The patch of target we'll be looking at is a shallow surface built from two helices and the edge of a strand, with a few loop residues between them. It mixes greasy spots with a good deal of charge, both positive and negative. The target is a translational machinery protein from Bacteroidota, or perhaps one domain of it. Here is the chain we work with.

Target sequence: MTPRKKSGVWMDHSMAYLIELASEHTEPTTIESPFTQEVKIESLGKSEHIMHNKQQDLQWVYYKQLGDTIKNYDEVLLFGPSTAKNELANLLKTDHHFDKIKVVIENAEKMTENQMQAFVRDHFSKQ

The binder is a small helical protein of 87 residues. It lays an N-terminal loop and two helices, helix 1 and helix 2, across that patch.

Starting binder: QNPFLFSREQFEELREVFIKMIEEEKKELESAEDEEEKKKEAKFLMKFLRAIIRYLERQAKKNPELREEFKELIKYFKEILKELMSQ

Here is the predicted structure of the unmutated complex.
Amino acid sequence: MTPRKKSGVWMDHSMAYLIELASEHTEPTTIESPFTQEVKIESLGKSEHIMHNKQQDLQWVYYKQLGDTIKNYDEVLLFGPSTAKNELANLLKTDHHFDKIKVVIENAEKMTENQMQAFVRDHFSKQ
Amino acid sequence: QNPFLFSREQFEELREVFIKMIEEEKKELESAEDEEEKKKEAKFLMKFLRAIIRYLERQAKKNPELREEFKELIKYFKEILKELMSQ
Repeated sequence: MTPRKKSGVWMDHSMAYLIELASEHTEPTTIESPFTQEVKIESLGKSEHIMHNKQQDLQWVYYKQLGDTIKNYDEVLLFGPSTAKNELANLLKTDHHFDKIKVVIENAEKMTENQMQAFVRDHFSKQ
Repeated sequence: QNPFLFSREQFEELREVFIKMIEEEKKELESAEDEEEKKKEAKFLMKFLRAIIRYLERQAKKNPELREEFKELIKYFKEILKELMSQ
């Protein structure tokens, strides 16, 4: 019986950090939302409706990339300060490809990469 | 394998979204009749292109198997930016 492959993902609407228990210490792999902070700032002054459509299209790209990454694991802890993790989890529930992947959600404040690693380690050590 | 790499399908989706966004903004610029409005739209489009190009450059570094595809898209947006700067 192969061990379950586990990871944590700290995320908000802009960035996600992948934390793997099995890897030796390295900096976490990151994925950046294509609706970047720079795009958000430059978009001020455009109508909210126009920018909302652009945000949705780019946010879909971000969540789809995260979902495809999550397919590599048997269990994933999603944590972070915003609703992004809940939105992703809801999206994954509608796709049967994720039926066998255990997704756990926890609220967490913005934190450093070292704190993210500790958070994930503490979570999975209780198992 | 890097688990956060773009697949080719994901790259094509991103490309389509960015091109659509830029074409929509180019249409707004082309339809502007007021010189002040035209200046505002051009400034917005240039800043928007710069933000997109910077993002794509970061992704090209992270995604070596798609490096040439990202470079081609960056070149496309840089040519538009160059045209705007010459006006």

Let me walk you across the surface. On the target, Leu18, Thr29, Thr30 and Ile31 form a strand region, and the binder's loop residue Phe4 packs there. Next come the target's Lys64, Gln65 and Asp68, facing the start of helix 1. Further along, Asp57, Leu58 and Val61 meet the middle of helix 1, and Lys54 and Lys46 face a run of binder glutamates. Helix 2 covers the acidic side, where the target shows Glu32, Glu38 and Glu42.

Keep in mind that everything here, structures and outcomes alike, comes out of a computer; nobody has tested these proteins at the bench. The baseline is always the best design so far, and each candidate is one change, or a few together, made to it.

## Candidate 1: E13D

Think of E13D as a neutral edit for binding, as far as the model can tell, so the baseline stays as it is. Residue 13 sits on helix 1, opposite the target's Lys64. Glu13 both packs on that lysine and forms a salt bridge with it. Asp13 keeps the salt bridge and gives up the packing. The shared negative charge may be what matters most here, since aspartate is simply glutamate with a shorter side chain.

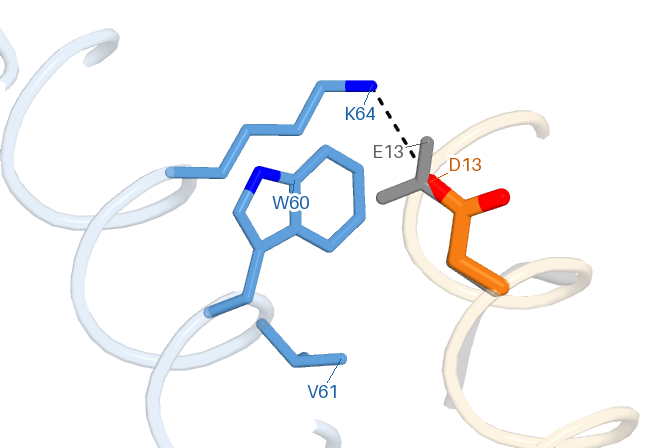
Close-up of E13D, with the old side chain in gray, the new one in orange and the target's Trp60, Val61 and Lys64 in blue. Throughout, dashed lines are the polar contacts of just the one model drawn; only those that persist from model to model count as bonds in the text.

## Candidate 2: F18Y

The F18Y variant is predicted to bind the target better, and it becomes the new baseline. We're still on helix 1, one turn or so further along. Phe18 packs on the target's Leu58. Tyr18 keeps that contact, also packs on Pro34, and its side chain hydrogen-bonds to the backbone of Pro34. Elsewhere, the binder's Tyr55 picks up packing on the target's Ser33. A plausible reading is that tyrosine keeps the aromatic ring and adds a polar group that finds a partner.

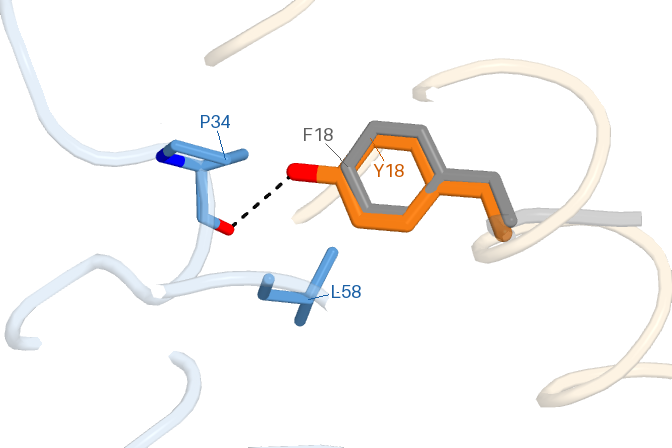
Close-up of F18Y beside the target's Pro34 and Leu58.

## Candidate 3: K20W

K20W probably impairs binding, according to the prediction, and the baseline holds. Lys20, on helix 1, has no steady contact with the target. Trp20 does find one, packing on the target's Lys54. Yet the binder's Glu24 loses its salt bridge with that same lysine, and Leu14 loses its packing on Val61. Two contacts appear on helix 2: Phe44 packs on Ser43, and Gln59 hydrogen-bonds to Glu32. Perhaps the bulky tryptophan disturbs its neighbors more than its own contact repays.

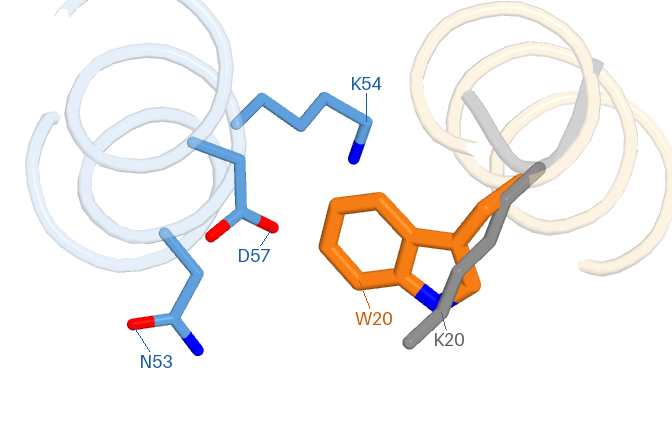
Close-up of K20W with the target's Asn53, Lys54 and Asp57.

## Candidate 4: N2K, F6M and K47R

If the binder takes on N2K, F6M and K47R together, its engagement with the target will likely be enhanced. All three changes go into the baseline.

Two of them are in the loop. Asn2 only brushes the target's Thr29, while Lys2 packs on it and forms a backbone-to-backbone hydrogen bond with Pro28. Phe6 packs on Gln65, and Met6 keeps just a light touch there. On helix 2, Lys47 packs on the target's Glu42, and Arg47 adds a salt bridge to that packing.

The loop also shifts its contacts. Pro3 loses a backbone hydrogen bond to Thr69, and Phe4 trades Leu18 and Thr30 for Gln65. The new salt bridge is an attractive explanation, but the three changes arrive together, so none can claim the gain.

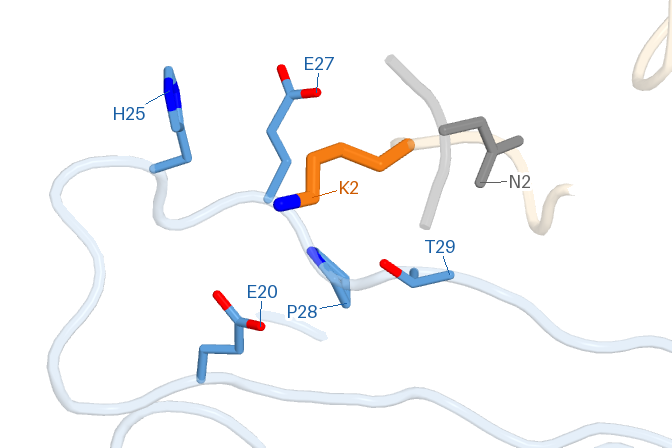
Close-up of N2K, with the old binder laid onto the new pose, near the target's Glu20, His25, Glu27, Pro28 and Thr29.

## Candidate 5: V17F

V17F behaves in the calculations as a badly compromised binder, with a large predicted loss, and is left behind. Val17 sits mid-helix 1 and packs on the target's Asp57, Leu58 and Val61. Phe17 keeps Asp57 and Val61 but swaps Leu58 for Trp60. Glu13 loses its packing on Lys64, and Phe4 moves from Gln65 back to Leu18, Thr30 and Thr69. My inference is that the larger ring doesn't fit the space valine fills, though the contact changes alone look modest for so large a drop.

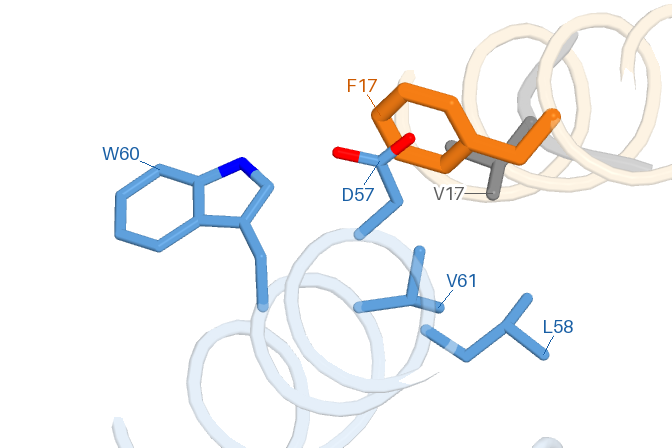
Close-up of V17F with the target's Asp57, Leu58, Trp60 and Val61.

## Candidate 6: E24K, E28D and Y55F

Think of E24K, E28D and Y55F, taken together, as a predicted downgrade to binding. The baseline is unchanged.

On helix 1, Glu24 pairs with the target's Lys54 and Glu28 with Lys46. Lys24 and Asp28 make no steady contact at all. On helix 2, Tyr55 packs on Glu32, Ser33, Pro34 and Thr36, and Phe55 packs on the same four. The likeliest trouble is the loss of both salt bridges, with Lys24 now placing positive charge near a lysine. Still, the bundle can't tell us how much each change costs.

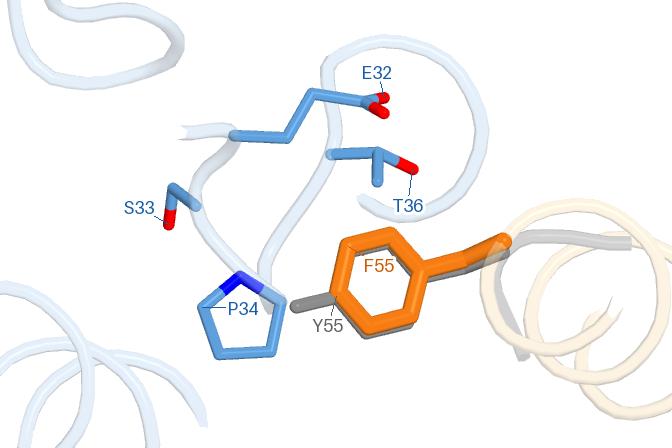
Close-up of Y55F among the target's Glu32, Ser33, Pro34 and Thr36.

## Candidate 7: P3K, F4L and Q10F

The variant carrying P3K, F4L and Q10F is predicted to bind the target worse, so we return to the same baseline.

In the loop, Pro3 has a slight contact with the target's Thr29, and Lys3 has none that lasts. Phe4 packs on Ile31 and Gln65; Leu4 keeps Ile31 and exchanges Gln65 for Thr29 and Thr69. At the start of helix 1, Gln10 packs on Gln65 and hydrogen-bonds to Asp68. Phe10 packs on Val61 and Gln65, but can't replace that hydrogen bond with its purely hydrocarbon side chain. That may contribute, although the three changes aren't separated here.

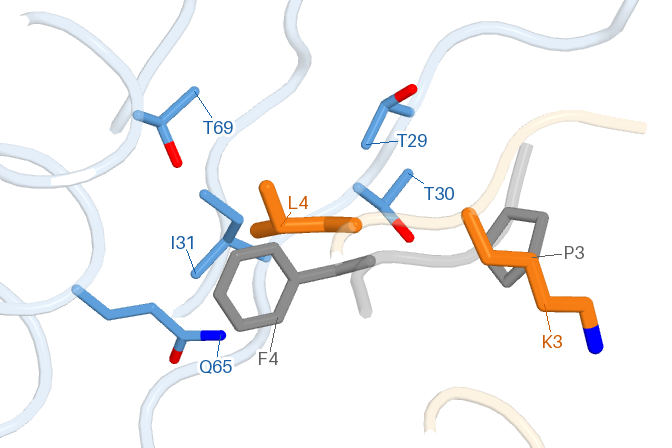
Close-up of P3K and F4L with the target's Thr29, Thr30, Ile31, Gln65 and Thr69.

## Candidate 8: K20H, E25D and F44E

K20H, E25D and F44E together probably impair binding, and the predicted loss is large. None is kept.

Lys20 has only a faint contact with the target's Asp57, and His20 loses it. Glu25 bridges both Lys46 and Lys54 and packs on the latter. Asp25 keeps the two salt bridges, loses the packing and comes close to Glu42, a like charge. On helix 2, Phe44 packs on Lys46, while Glu44 makes no steady contact. Glu24 also drops its salt bridge with Lys54, and Phe4 gains packing on Thr69. Extra negative charge near Glu42 may hurt, but the blame can't be divided among the three.

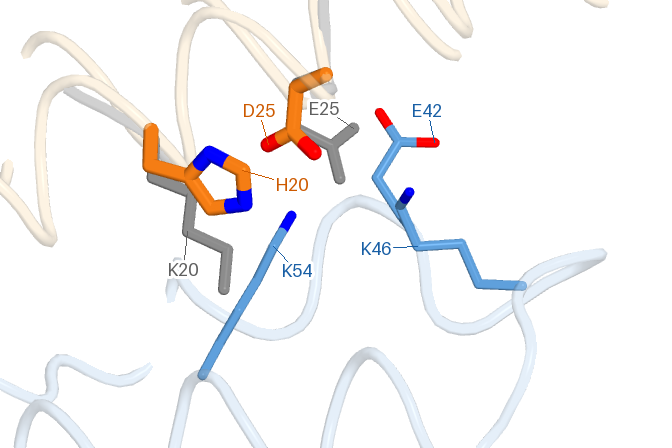
Close-up of K20H and E25D, with the old binder laid onto the new pose, near the target's Glu42, Lys46 and Lys54.

## Candidate 9: R58N

If the binder takes on R58N, its engagement with the target will likely be impaired, so Arg58 stays in the baseline. This is a single change on helix 2, facing the target's Glu32. Arg58 makes a salt bridge with that glutamate; Asn58 makes a hydrogen bond instead. Phe48 gains packing on the target's Met51, which evidently doesn't compensate in the model. The simple inference is that a positive charge suits Glu32 better than a neutral, shorter side chain does.

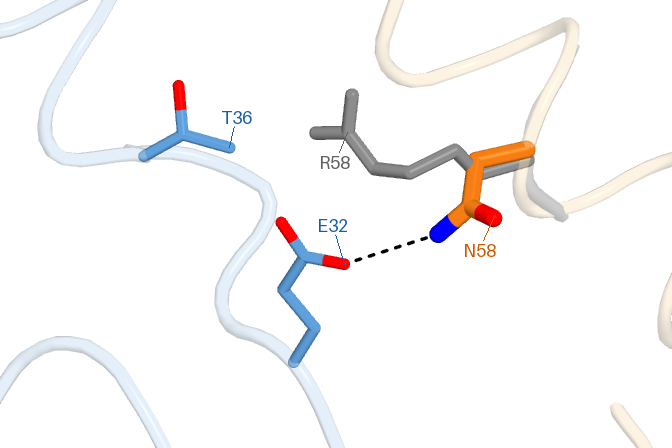
Close-up of R58N with the target's Glu32 and Thr36.

## Candidate 10: Y18L, K20Y and Q59R

With Y18L, K20Y and Q59R, the design behaves as a compromised binder in the prediction. The baseline remains.

Tyr18 has its hydrogen bond to the backbone of Pro34 and packs on Pro34 and Leu58. Leu18 manages only a light touch on the target's Leu58. Tyr20 loses the faint contact Lys20 had with Asp57. On helix 2, Arg59 looks good on paper: it packs on Glu32 and forms a salt bridge with it, where Gln59 hardly reaches.

Other contacts move too. Val17 loses Leu58, Glu24 loses its salt bridge with Lys54, Glu13 comes near the like-charged Asp68, and Phe48 packs on Lys54. Losing tyrosine's polar group and ring may outweigh the new charge pair, but that's a guess within a bundle.

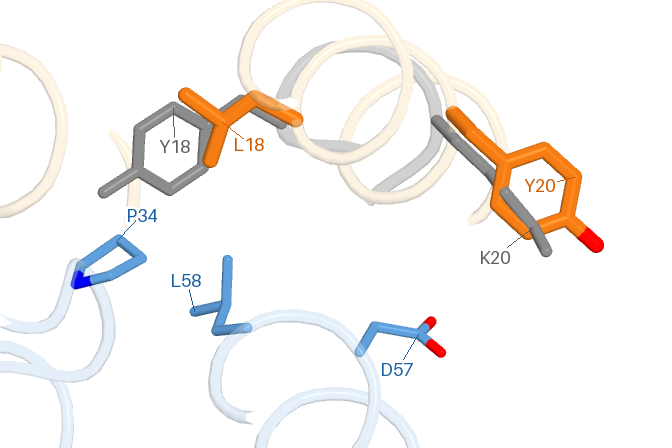
Close-up of Y18L and K20Y with the target's Pro34, Asp57 and Leu58.

## Candidate 11: Q1S, F4I and F11W

Think of Q1S, F4I and F11W as a downgrade to binding, again by prediction. We keep the baseline.

Gln1, at the very start of the loop, hydrogen-bonds through its backbone to the target's Glu27, packs on Thr30 and Glu113, and hydrogen-bonds to Glu113. Ser1 is left with passing contacts to His25 and Thr29. Ile4 keeps Ile31, loses Gln65, and adds Leu18, Thr29 and Thr69. Residue 11, on helix 1, has no steady target contact as either phenylalanine or tryptophan. Tyr18 loses its packing on Pro34, and Phe48 gains Met51. Serine's short side chain may reach too little, but the combination leaves that open.

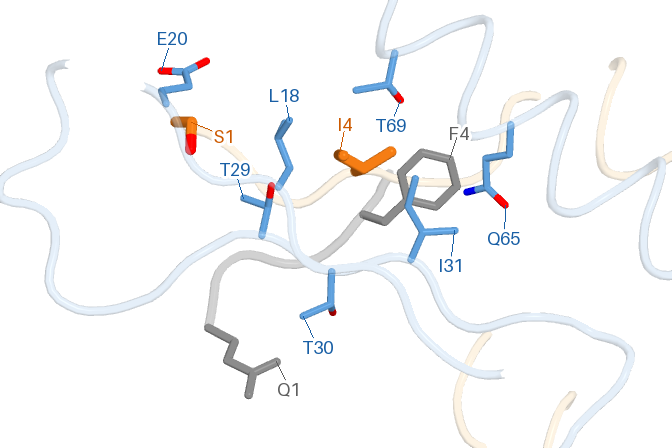
Close-up of Q1S and F4I with the target's Leu18, Glu20, Thr29, Thr30, Ile31, Gln65 and Thr69.

## Candidate 12: E28Q

The E28Q variant is predicted to bind the target about as well, and the baseline keeps its glutamate. Here we have residue 28 by itself, on helix 1. Glu28 forms a salt bridge with the target's Lys46, and Gln28 forms a hydrogen bond with the same lysine. Glutamine is nearly the same size and still polar, so holding on to that partner may be enough at this spot.

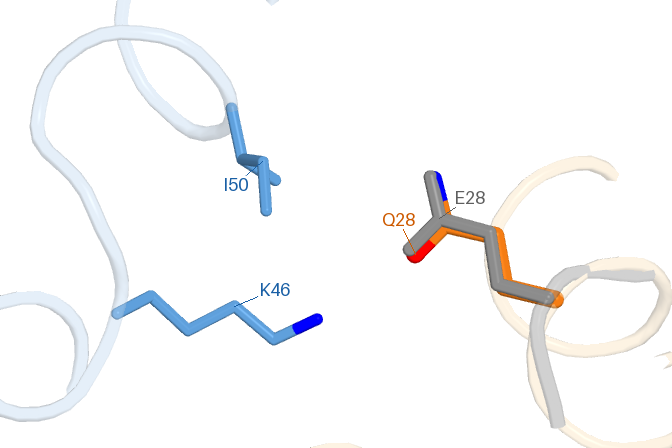
Close-up of E28Q with the target's Lys46 and Ile50.

## Candidate 13: Q10T

Q10T probably improves binding, the model says, and Thr10 joins the baseline. At the start of helix 1, Gln10 packs on the target's Gln65 and hydrogen-bonds to Asp68. Thr10 keeps both contacts and adds packing on Lys64.

The loop rearranges as well. Met6 now packs on Gln65, and Ser7 hydrogen-bonds to Asp68 through both its backbone and its side chain. In exchange, Phe4 loses packing on Ile31 and Gln65, and Glu25 loses packing on Lys54. Perhaps the compact threonine, part polar and part greasy, suits this mixed corner.

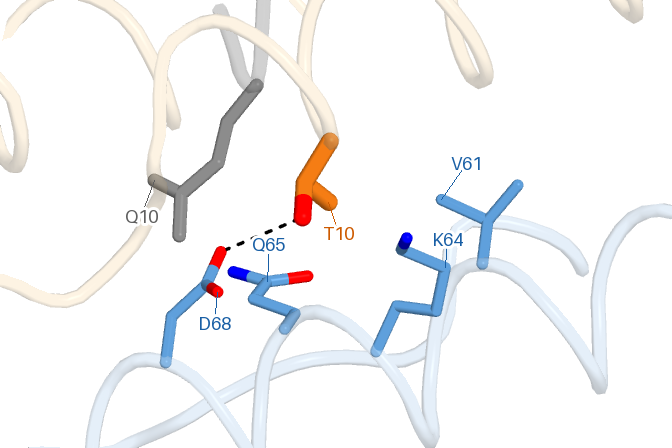
Close-up of Q10T with the target's Val61, Lys64, Gln65 and Asp68.

## Candidate 14: R54Y

If the binder takes on R54Y, its engagement with the target will likely be preserved, so there's no reason to move the baseline. On helix 2, Arg54 makes a salt bridge with the target's Glu38. Tyr54 packs on that glutamate instead, and Leu5 in the loop gains a backbone hydrogen bond to Thr69. Tyrosine's large side chain may make up in packing what it lacks in charge.

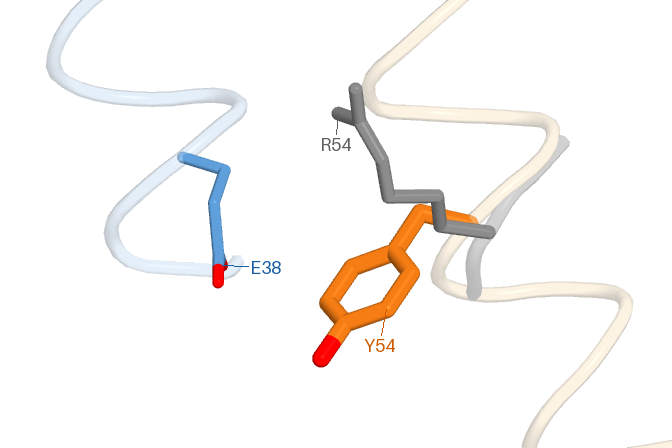
Close-up of R54Y with the target's Glu38.

## Candidate 15: F4L

F4L behaves as a binder equivalent to the baseline, in computed terms, and Phe4 stays. We've seen this change in company; now it stands alone, beside Thr10. Phe4 currently holds the target's Asn72 through a backbone hydrogen bond. Leu4 keeps that and adds another backbone hydrogen bond, to Thr69. Since these bonds come from the backbone, the choice of side chain may matter little here.

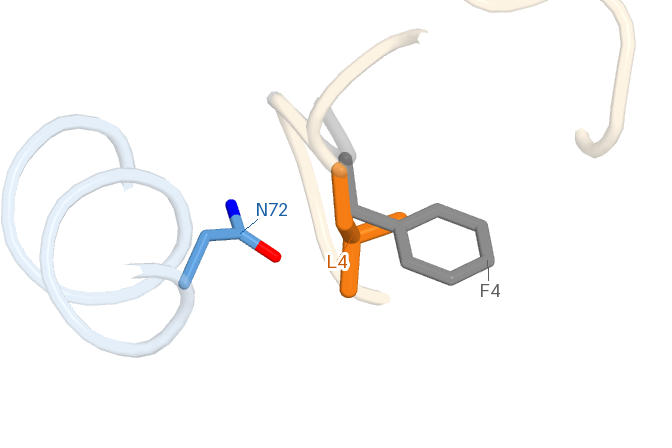
Close-up of F4L with the target's Asn72.

## Candidate 16: T10S

Think of T10S as a downgrade to binding, on the model's reckoning; the baseline keeps threonine. Thr10 packs on the target's Lys64 and Gln65 and hydrogen-bonds to Asp68. Ser10 retains the hydrogen bond but loses both packing contacts, while Pro3 gains packing on Thr29. Serine lacks threonine's methyl group, and that small greasy patch is the likely loss.

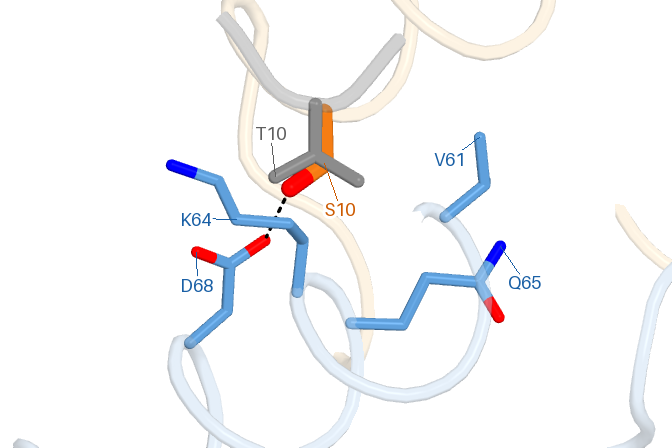
Close-up of T10S with the target's Val61, Lys64, Gln65 and Asp68.

## Candidate 17: S7G

The S7G variant is predicted to bind the target about as well, and the baseline doesn't change. Ser7, at the end of the loop, reaches the target's Asp68 with both backbone and side chain. Gly7 has no side chain to offer, but its backbone hydrogen bond survives, and Leu5 gains one to Thr69. The backbone contact may carry most of the value here.

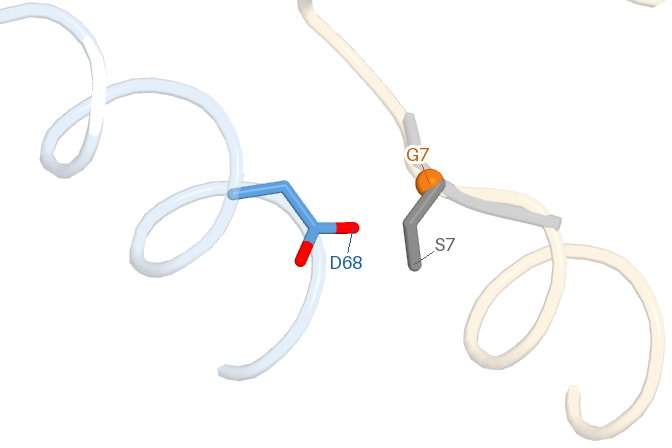
Close-up of S7G with the target's Asp68.

## Candidate 18: E9M, Y18R and E25D

E9M, Y18R and E25D together probably impair binding, with a large predicted loss, and the baseline stands.

Before the change, Glu9 pairs with the target's Lys64, Glu25 pairs with Lys46, and Tyr18 packs on Leu58 while hydrogen-bonding to the backbone of Pro34. Afterwards, the modelled placement is too uncertain to read any contacts for Met9, Arg18 or Asp25. Methionine does remove a negative charge facing a lysine, which may hurt, but we can't assign shares of the loss.

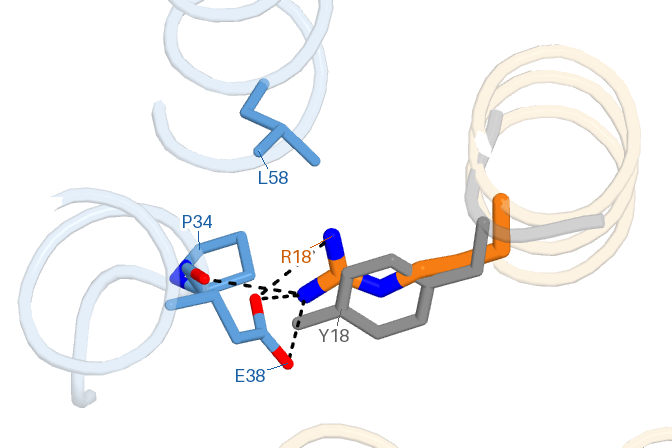
Close-up of Y18R with the target's Pro34, Glu38 and Leu58.

## Where the design ends up

The overall best is the baseline that came out of Q10T. It differs from the starting binder by N2K, F6M, Q10T, F18Y and K47R, and it is predicted to bind far better than that start.

Final binder: QKPFLMSRETFEELREVYIKMIEEEKKELESAEDEEEKKKEAKFLMRFLRAIIRYLERQAKKNPELREEFKELIKYFKEILKELMSQ

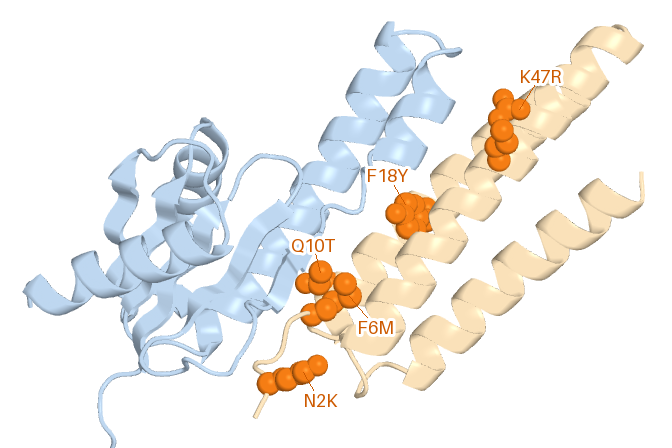
The whole final complex, with the target in pale blue, the binder in pale orange, and the side chains that differ from the start shown as orange spheres.

## What this target wants from a binder

For the middle of helix 1, the predictions favor tyrosine at position 18, greasy against Leu58 and polar toward the backbone of Pro34. Leucine and arginine there appear only in losing bundles, so the case against them is suggestive. At 17, keep valine: phenylalanine alone is predicted to cost a lot.

At position 10, near Lys64, Gln65 and Asp68, the predictions favor threonine, small with both a polar group and a methyl. Serine alone does worse, glutamine is second to threonine, and phenylalanine is unproven because it came in a bundle.

Facing Lys46, Lys54 and Lys64, the modelled interface leans on acidic side chains at 9, 13, 24, 25 and 28. There is some tolerance: aspartate works at 13 and glutamine at 28. Be wary of lysine at 24 and of shortening 25, though both were only tried alongside other changes.

On helix 2, facing the target's glutamates, keep arginine at 58 against Glu32. Arginine at 47 looks promising against Glu42, with its credit shared. Position 54 is freer, since tyrosine matches arginine there. Aromatics at 44 and 55 supply packing, but neither has been tested alone.

The loop is more forgiving where its backbone does the work: leucine at 4 and glycine at 7 each hold steady as single changes. And leave lysine at 20, where tryptophan does worse by itself and histidine and tyrosine fare no better in company. A new contact, or even a new salt bridge, doesn't guarantee a better prediction if its neighbors lose theirs.